Client: A loop tyrosine marks one end of the site on my target, a DUF3168 domain-containing protein from Hyphomicrobiales. What does a minibinder need here?

The target sequence is: MSSDPSLALQAAFLHAIVDGAPAVAGRVYDTPPASAVFPYVTIGEIQVNADLADCYGGSESFVDVHVWSRAVGFPEAKRIADGIRDALHDVELTLEDHSLGLLHFRDARTLRDPDGVTNHIAMTFRALTQPA

The starting binder is: MSRRLAFLLQVYLAYRYGRIPYRRPYTPYTPNGYDPNGYDPNYYDEDYEPGDDDSPDAYLRLILDSIERLIRRLLA

In silico complex, binder last:
Amino acid sequence: MSSDPSLALQAAFLHAIVDGAPAVAGRVYDTPPASAVFPYVTIGEIQVNADLADCYGGSESFVDVHVWSRAVGFPEAKRIADGIRDALHDVELTLEDHSLGLLHFRDARTLRDPDGVTNHIAMTFRALTQPA
Amino acid sequence: MSRRLAFLLQVYLAYRYGRIPYRRPYTPYTPNGYDPNGYDPNYYDEDYEPGDDDSPDAYLRLILDSIERLIRRLLA
């Protein structure tokens, strides 16, 4: 039976990001509402690589976290991303039904969307987990 | 022994001495429709901060670094 860590990771990330990015005022979503107020954060795709399960009973996951801002320039989005990175990188998060062995910031991409006004930082984190 | 330390040691030993399954390469995020070879010029790509190489050696190094940091915290 595969023990998919995706829901546990998403819940733990949501709680940590709310604390680490106070400027978004709790606006952390899976799917943002149509009327979402900027700045906000979305927790995006979680890619689970279970190929390692036979060796140690765990998974490698990549979790995307997106910062959305409409301030002039990138400073607001970058400050929010820094707070998220500090709240997650190498931090021991409590997961439901899973143990977290490793959580690392993997990479980030800073973009301005085609509308010319929306700033977007896409961050990816790598997590190693095993079922509890 | 810390459960986290035991887990990381198990992963390390599986990779260092075990039959390591092939892992697909990590693909960095790109926005929908973004194509670096000729895509929508309206996207302004300000910065990309790359992470570690995904080779088996890089993965082992990542695990060892995590083990080292955990041991240092336990000994502090």

Consultant: That is the target's Tyr56, which meets the binder's first helix. The binder also pairs a strand with the target's sheet and lays a second helix near the target's His104. Every structure and outcome here is computed, and no affinity is measured. Each step is compared with the parent, the best design so far. Substituted residues are always the binder's, and the partners they touch are the target's.

Client: What about serine in place of Phe7, arginine in place of Asp54 and tyrosine in place of Arg73? Phe7 nestles among Tyr56, Gly101 and Leu128 to Gln130, Asp54 pairs with Arg106, and Arg73 has no regular partner.

Consultant: The step is expected to hurt badly, leaving no reliable binding pose. Serine probably cannot fill the ring's space, and the new arginine may repel Arg106.

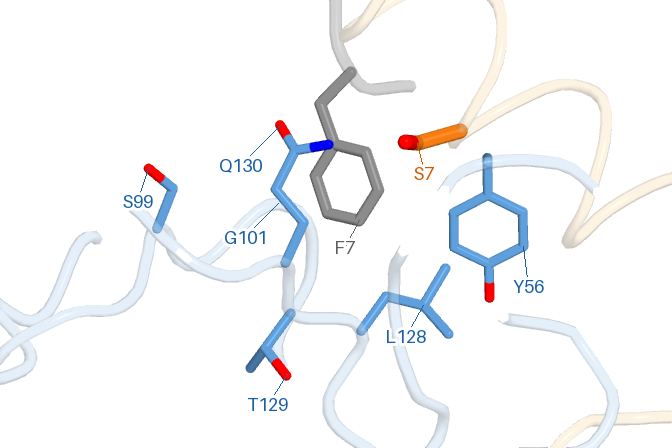
Serine in place of Phe7, overlaid on the parent's pose near Tyr56, Gly101 and Leu128, with the old side chain gray, the new one orange and target residues blue. These views use one predicted model apiece and draw its polar contacts as dashes; the description keeps to bonds found in a majority of the models.

Client: And alanine in place of both Asp45 and Gly51? Asp45 pairs with Arg109 and touches Leu111, while Gly51 hydrogen-bonds to Arg106, backbone to backbone.

Consultant: That is expected to hurt, and the placement becomes uncertain. Alanine may be too short at position 45, or may restrict a backbone shape that glycine allows.

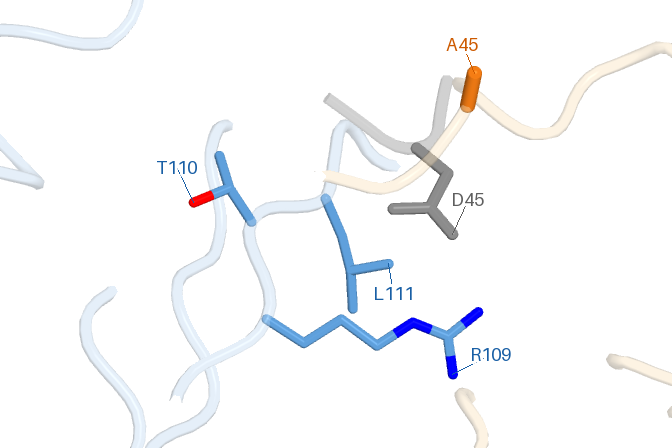
Alanine in place of Asp45, beside the target's Arg109, Thr110 and Leu111.

Client: Suppose glutamate goes in place of Asn42 and phenylalanine in place of Tyr43. Both loop residues rest on Pro114, and Tyr43 also touches Asp113.

Consultant: Expect that to hurt, with no dependable pose. A new negative charge near Asp113 could be responsible, as could the missing hydroxyl.

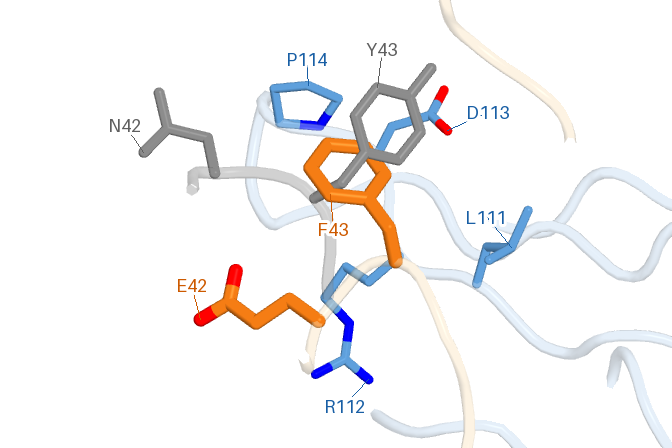
Phenylalanine in place of Tyr43 and glutamate in place of Asn42, by the target's Leu111 to Pro114.

Client: How about valine in place of Tyr44, with glutamate in place of Arg73? Tyr44 lies against Phe74 and Arg112 and pairs with the latter's backbone; Arg73 has no lasting contact.

Consultant: The pair is expected to hurt, and the binder has no clear position. Valine may offer Arg112 too little, but the contacts cannot say which substitution matters.

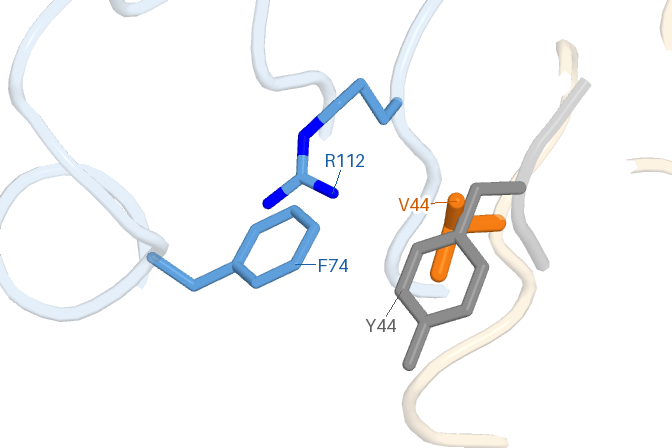
Valine in place of Tyr44, near the target's Phe74 and Arg112.

Client: Take alanine in place of Glu49 and glutamine in place of Ile63. Glu49 forms a salt bridge with Arg85, touches Phe105 and pairs with Ala108's backbone. Ile63 only grazes Leu102.

Consultant: This is expected to hurt severely, and no trustworthy pose emerges. Alanine cannot keep the salt bridge, and polar glutamine may disturb the second helix's packing.

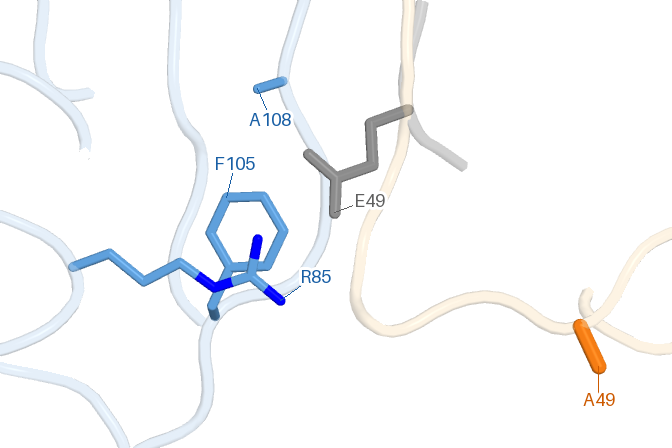
Alanine in place of Glu49, overlaid on the parent's pose by the target's Arg85, Phe105 and Ala108.

Client: What of leucine in place of Ala6, glutamate in place of Tyr44 and tryptophan in place of Tyr59? Ala6 has no steady partner, Tyr44 meets Phe74 and Arg112, and Tyr59 leans on Arg126.

Consultant: Together they are expected to help, and this becomes the parent. Leu6 reaches Tyr56. Glu44 gives up Phe74, but keeps the backbone pairing and gains a salt bridge to Arg112. Trp59 spreads over Leu102, His104, Arg126 and Leu128, while the binder's Asp52 and Asp53 pick up His104. Covering more nonpolar surface probably contributes, though the credit is shared.

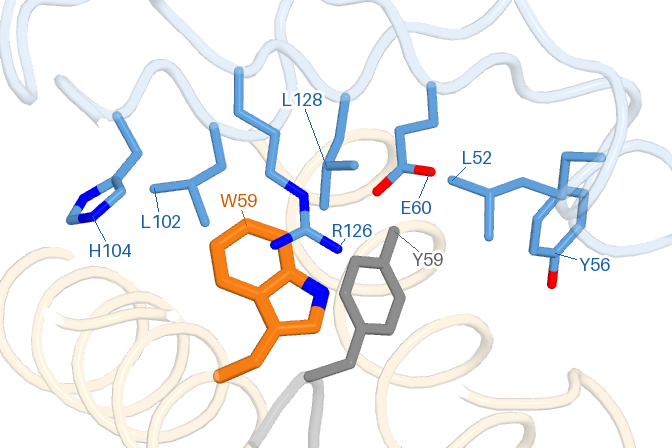
Tryptophan in place of Tyr59, with the target's Leu102, His104, Arg126 and Leu128.

Client: Now histidine in place of Asp54, the salt-bridge partner of Arg106, and valine in place of Leu62, which touches His104?

Consultant: The step is expected to help, and both carry forward. His54 lies against Arg106 and Asp107 and hydrogen-bonds to Arg106's backbone, while Val62 still meets His104. Binder loop residues also gain backbone hydrogen bonds with Gln47 and Arg109. A close fit may be worth more here than the lost charge pair.

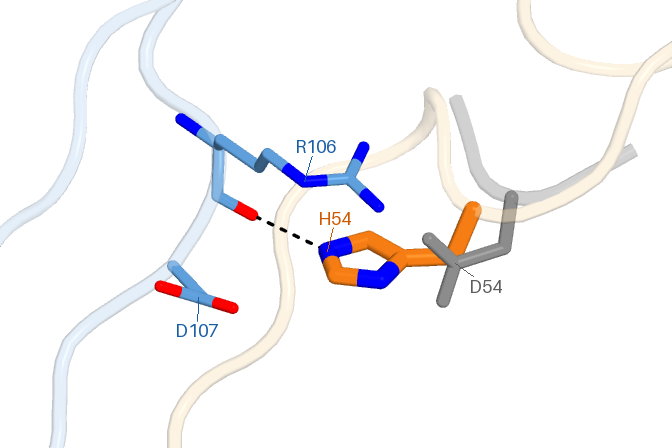
Histidine in place of Asp54, next to the target's Arg106 and Asp107.

Client: Consider isoleucine in place of Asp45 and leucine in place of Ile63. Asp45 touches Leu111 and Arg109, pairing with the latter's charge; Ile63 brushes Leu102.

Consultant: These are expected to help, so they join the parent. Ile45 lacks the salt bridge but still rests on Arg109 and Leu111, and Leu63 lightly touches Leu102 and Leu128. Branched side chains favor strands and leucine favors helices, which may explain a gain that comes despite some lost contacts elsewhere.

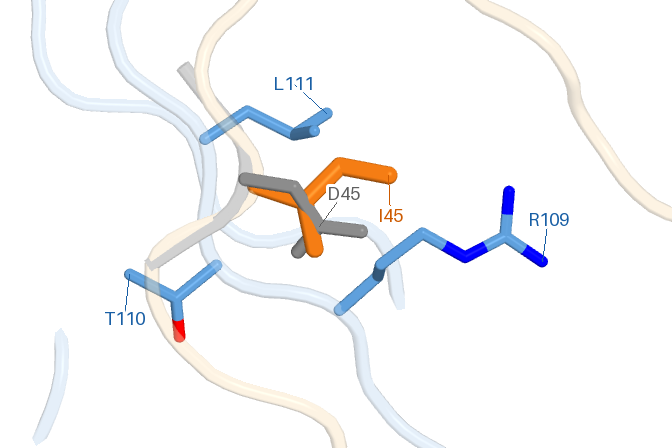
Isoleucine in place of Asp45, against the target's Arg109 and Leu111.

Client: Then proline in place of Arg3 and aspartate in place of Thr30? Arg3 touches Gln130 and hydrogen-bonds to Pro131's backbone, and Thr30 has no settled contact.

Consultant: This is expected to help, and both stay. Pro3 only skims Gln130, but Asp30 forms a salt bridge with Arg109, plausibly supplying the charge that position 45 no longer offers. The binder's long loop also shifts its contacts, with Ile20 reaching the target's Leu52 and Tyr26 leaving Phe62 and Arg106.

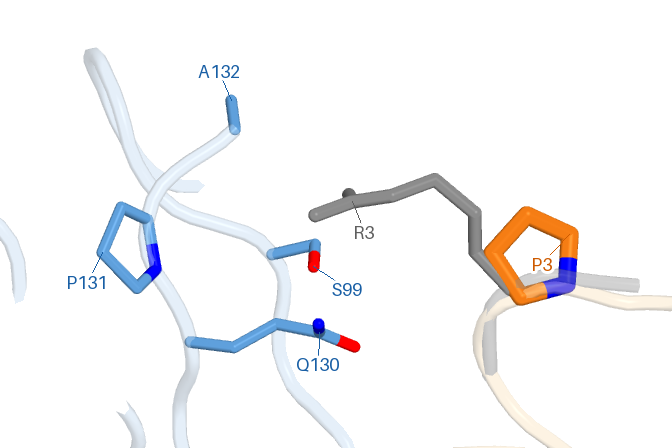
Proline in place of Arg3, near the target's Gln130 and Pro131.

Client: What happens with alanine in place of Gln10, which rests on Cys55 and Tyr56, and lysine in place of Ser66, which touches Leu102?

Consultant: Expect it to hurt greatly, with no credible pose. Alanine may leave a gap against the Tyr56 loop, or lysine may crowd Leu102.

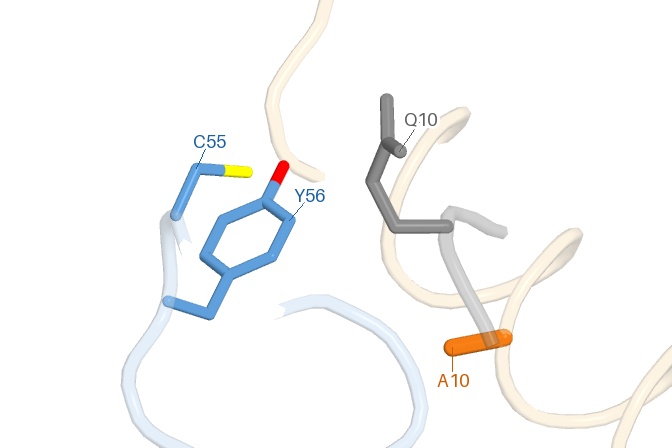
Alanine in place of Gln10, beside the target's Cys55 and Tyr56.

Client: And lysine in place of Ser66 with glutamate in place of Asp47 and glycine in place of Ala58? Ser66 meets Leu102, Asp47 pairs with Lys78 and Thr110's backbone, and Ala58 has no regular partner.

Consultant: The combination is expected to hurt. Yet Glu47 keeps both interactions, and Lys66 adds salt bridges to Asp90 and Glu92 while staying on Leu102. The binder's Tyr22 and Tyr29 lose Arg106 and His66 respectively, and glycine may loosen the second helix. New salt bridges do not guarantee a better prediction.

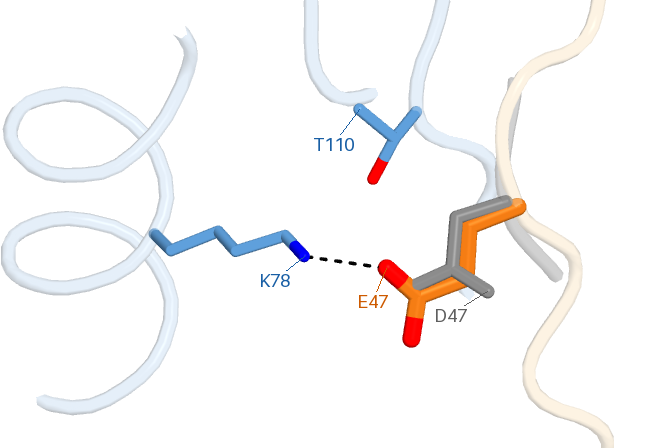
Glutamate in place of Asp47, with the target's Lys78 and Thr110.

Client: How do threonine in place of Tyr26, tryptophan in place of Tyr43 and leucine in place of Ser66 fare? Tyr26 has a backbone hydrogen bond with Gln47, Tyr43 sits on Leu111, Asp113 and Pro114, and Ser66 on Leu102.

Consultant: They are expected to hurt heavily, leaving the pose unresolved. The larger residues may not fit, or the loop may need its tyrosine at position 26.

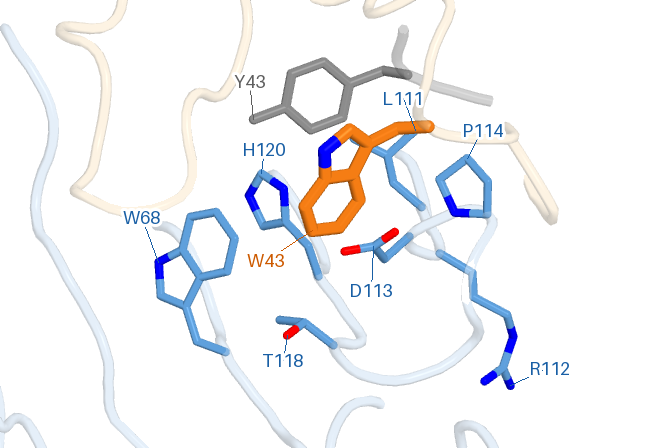
Tryptophan in place of Tyr43, near the target's Leu111, Asp113 and Pro114.

Client: What about serine in place of Thr27, which has no steady contact, and valine in place of Ile45, which lies on Leu111?

Consultant: That is expected to make little difference, so the parent stands. Ser27 grazes Arg109, and Val45 meets Arg109 and Leu111. Either branched hydrophobic residue seems to suit position 45.

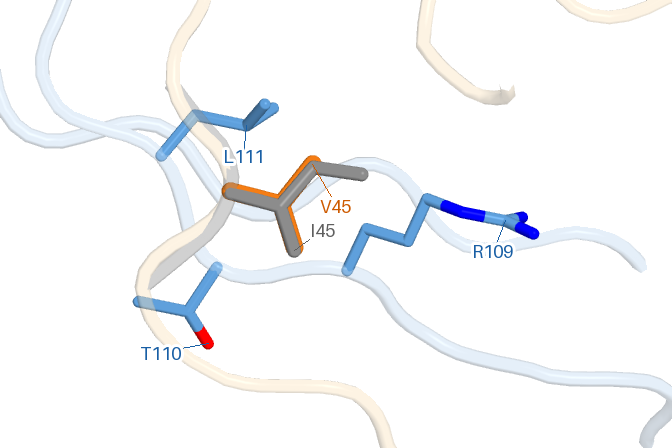
Valine in place of Ile45, by the target's Arg109 and Leu111.

Client: Suppose alanine in place of Gln10 comes with glutamate in place of Gly33. Gln10 touches Cys55 and Tyr56, while Gly33 has no consistent partner.

Consultant: The step is expected to hurt sharply, with no reliable placement. Both variants lacking Gln10 fare very poorly, which suggests its contact matters, though neither isolates it.

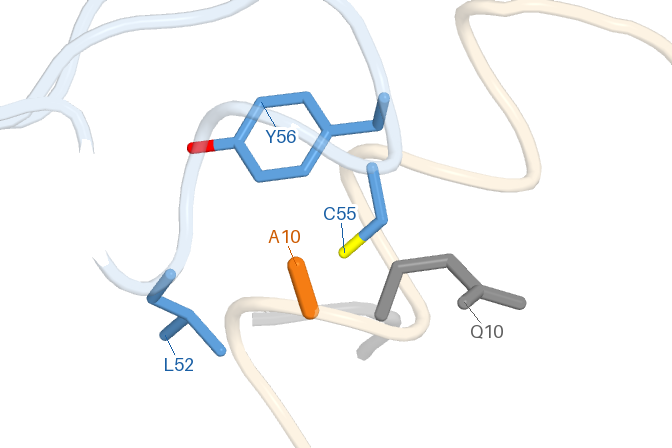
Alanine in place of Gln10, with the target's Leu52, Cys55 and Tyr56.

Client: And serine in place of Asp52, which hydrogen-bonds to His104, plus glutamate in place of Arg69, which pairs with Asp90?

Consultant: Expect those to hurt a great deal; no convincing pose remains. Glutamate would likely repel Asp90, and serine may fall short of His104.

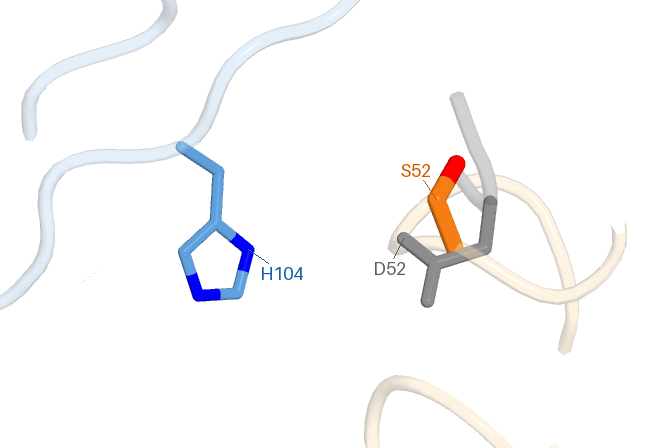
Serine in place of Asp52, near the target's His104.

Client: Take proline in place of Leu63 and alanine in place of Arg73. Leu63 brushes Leu102 and Leu128, and Arg73 now forms a salt bridge with Glu92.

Consultant: This is expected to hurt badly, and the pose is undetermined. Proline probably disrupts the helix, and alanine cannot pair with Glu92.

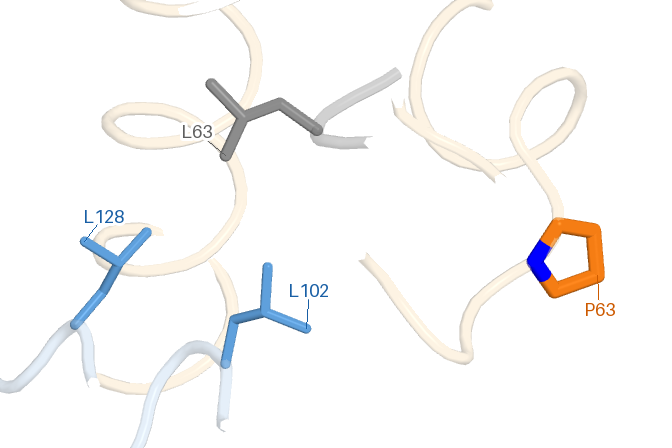
Proline in place of Leu63, overlaid on the parent's pose by the target's Leu102 and Leu128.

Client: What of arginine in place of Tyr15 and glutamine in place of Tyr48? Tyr15 hydrogen-bonds to Glu60; Tyr48 hydrogen-bonds to Asp107 and lies against it and Arg109.

Consultant: They are expected to hurt severely, with no dependable pose. Both positions lose a ring bearing a hydroxyl, and either loss could matter.

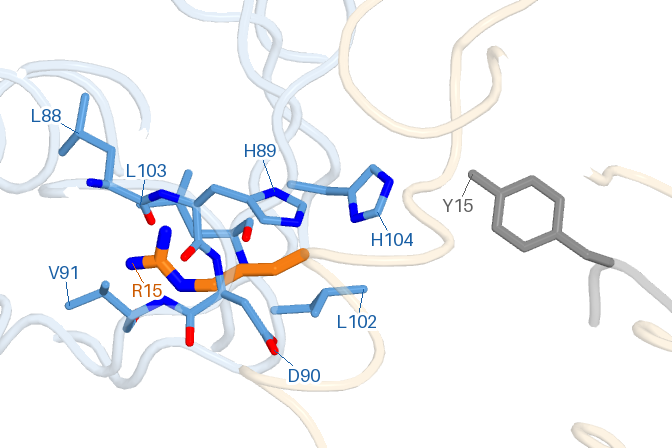
Arginine in place of Tyr15, overlaid on the parent's pose, with the target's Asp90, Leu102 and His104 among the residues drawn.

Client: Which design is best overall?

Consultant: The one carrying Pro3, Leu6, Asp30, Glu44, Ile45, His54, Trp59, Val62 and Leu63. Its predicted interface is confident and far better than the starting one.

Its sequence is: MSPRLLFLLQVYLAYRYGRIPYRRPYTPYDPNGYDPNGYDPNYEIEDYEPGDDHSPDAWLRVLLDSIERLIRRLLA

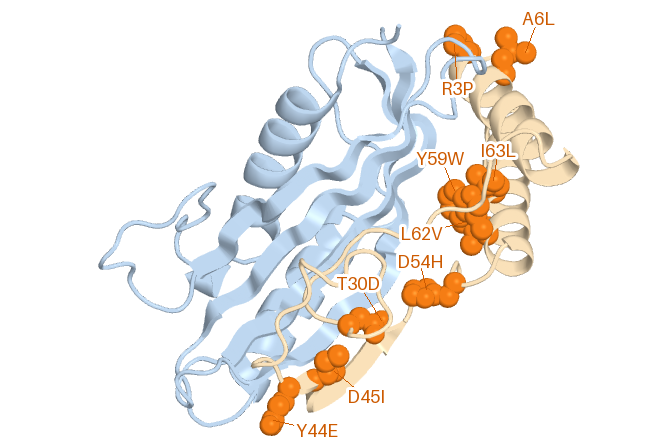
The final complex, with the target pale blue, the binder pale orange and side chains that differ from the start as orange spheres.

Client: So what does this target want?

Consultant: The predictions favor a binder strand, around positions 44 to 49, paired with the backbone of the target's Ala108, Thr110 and Arg112. They favor isoleucine or valine at 45, tyrosines at 43 and 48, and histidine at 54. The binder's Leu6, Phe7 and Gln10 cover the target's Tyr56, and a large aromatic at 59 covers its Leu102 and Leu128.

Acidic binder residues at 30, 47 and 49 suit the target's Arg109, Lys78 and Arg85, while arginines at 4, 69 and 73 suit its Asp90 and Glu92. The predictions disfavor shrinking binder residues 7, 10 or 49, enlarging Ser66, reversing the charge at 69, and putting proline or glycine within the second helix. Since substitutions always come in groups, each single-position preference remains an inference.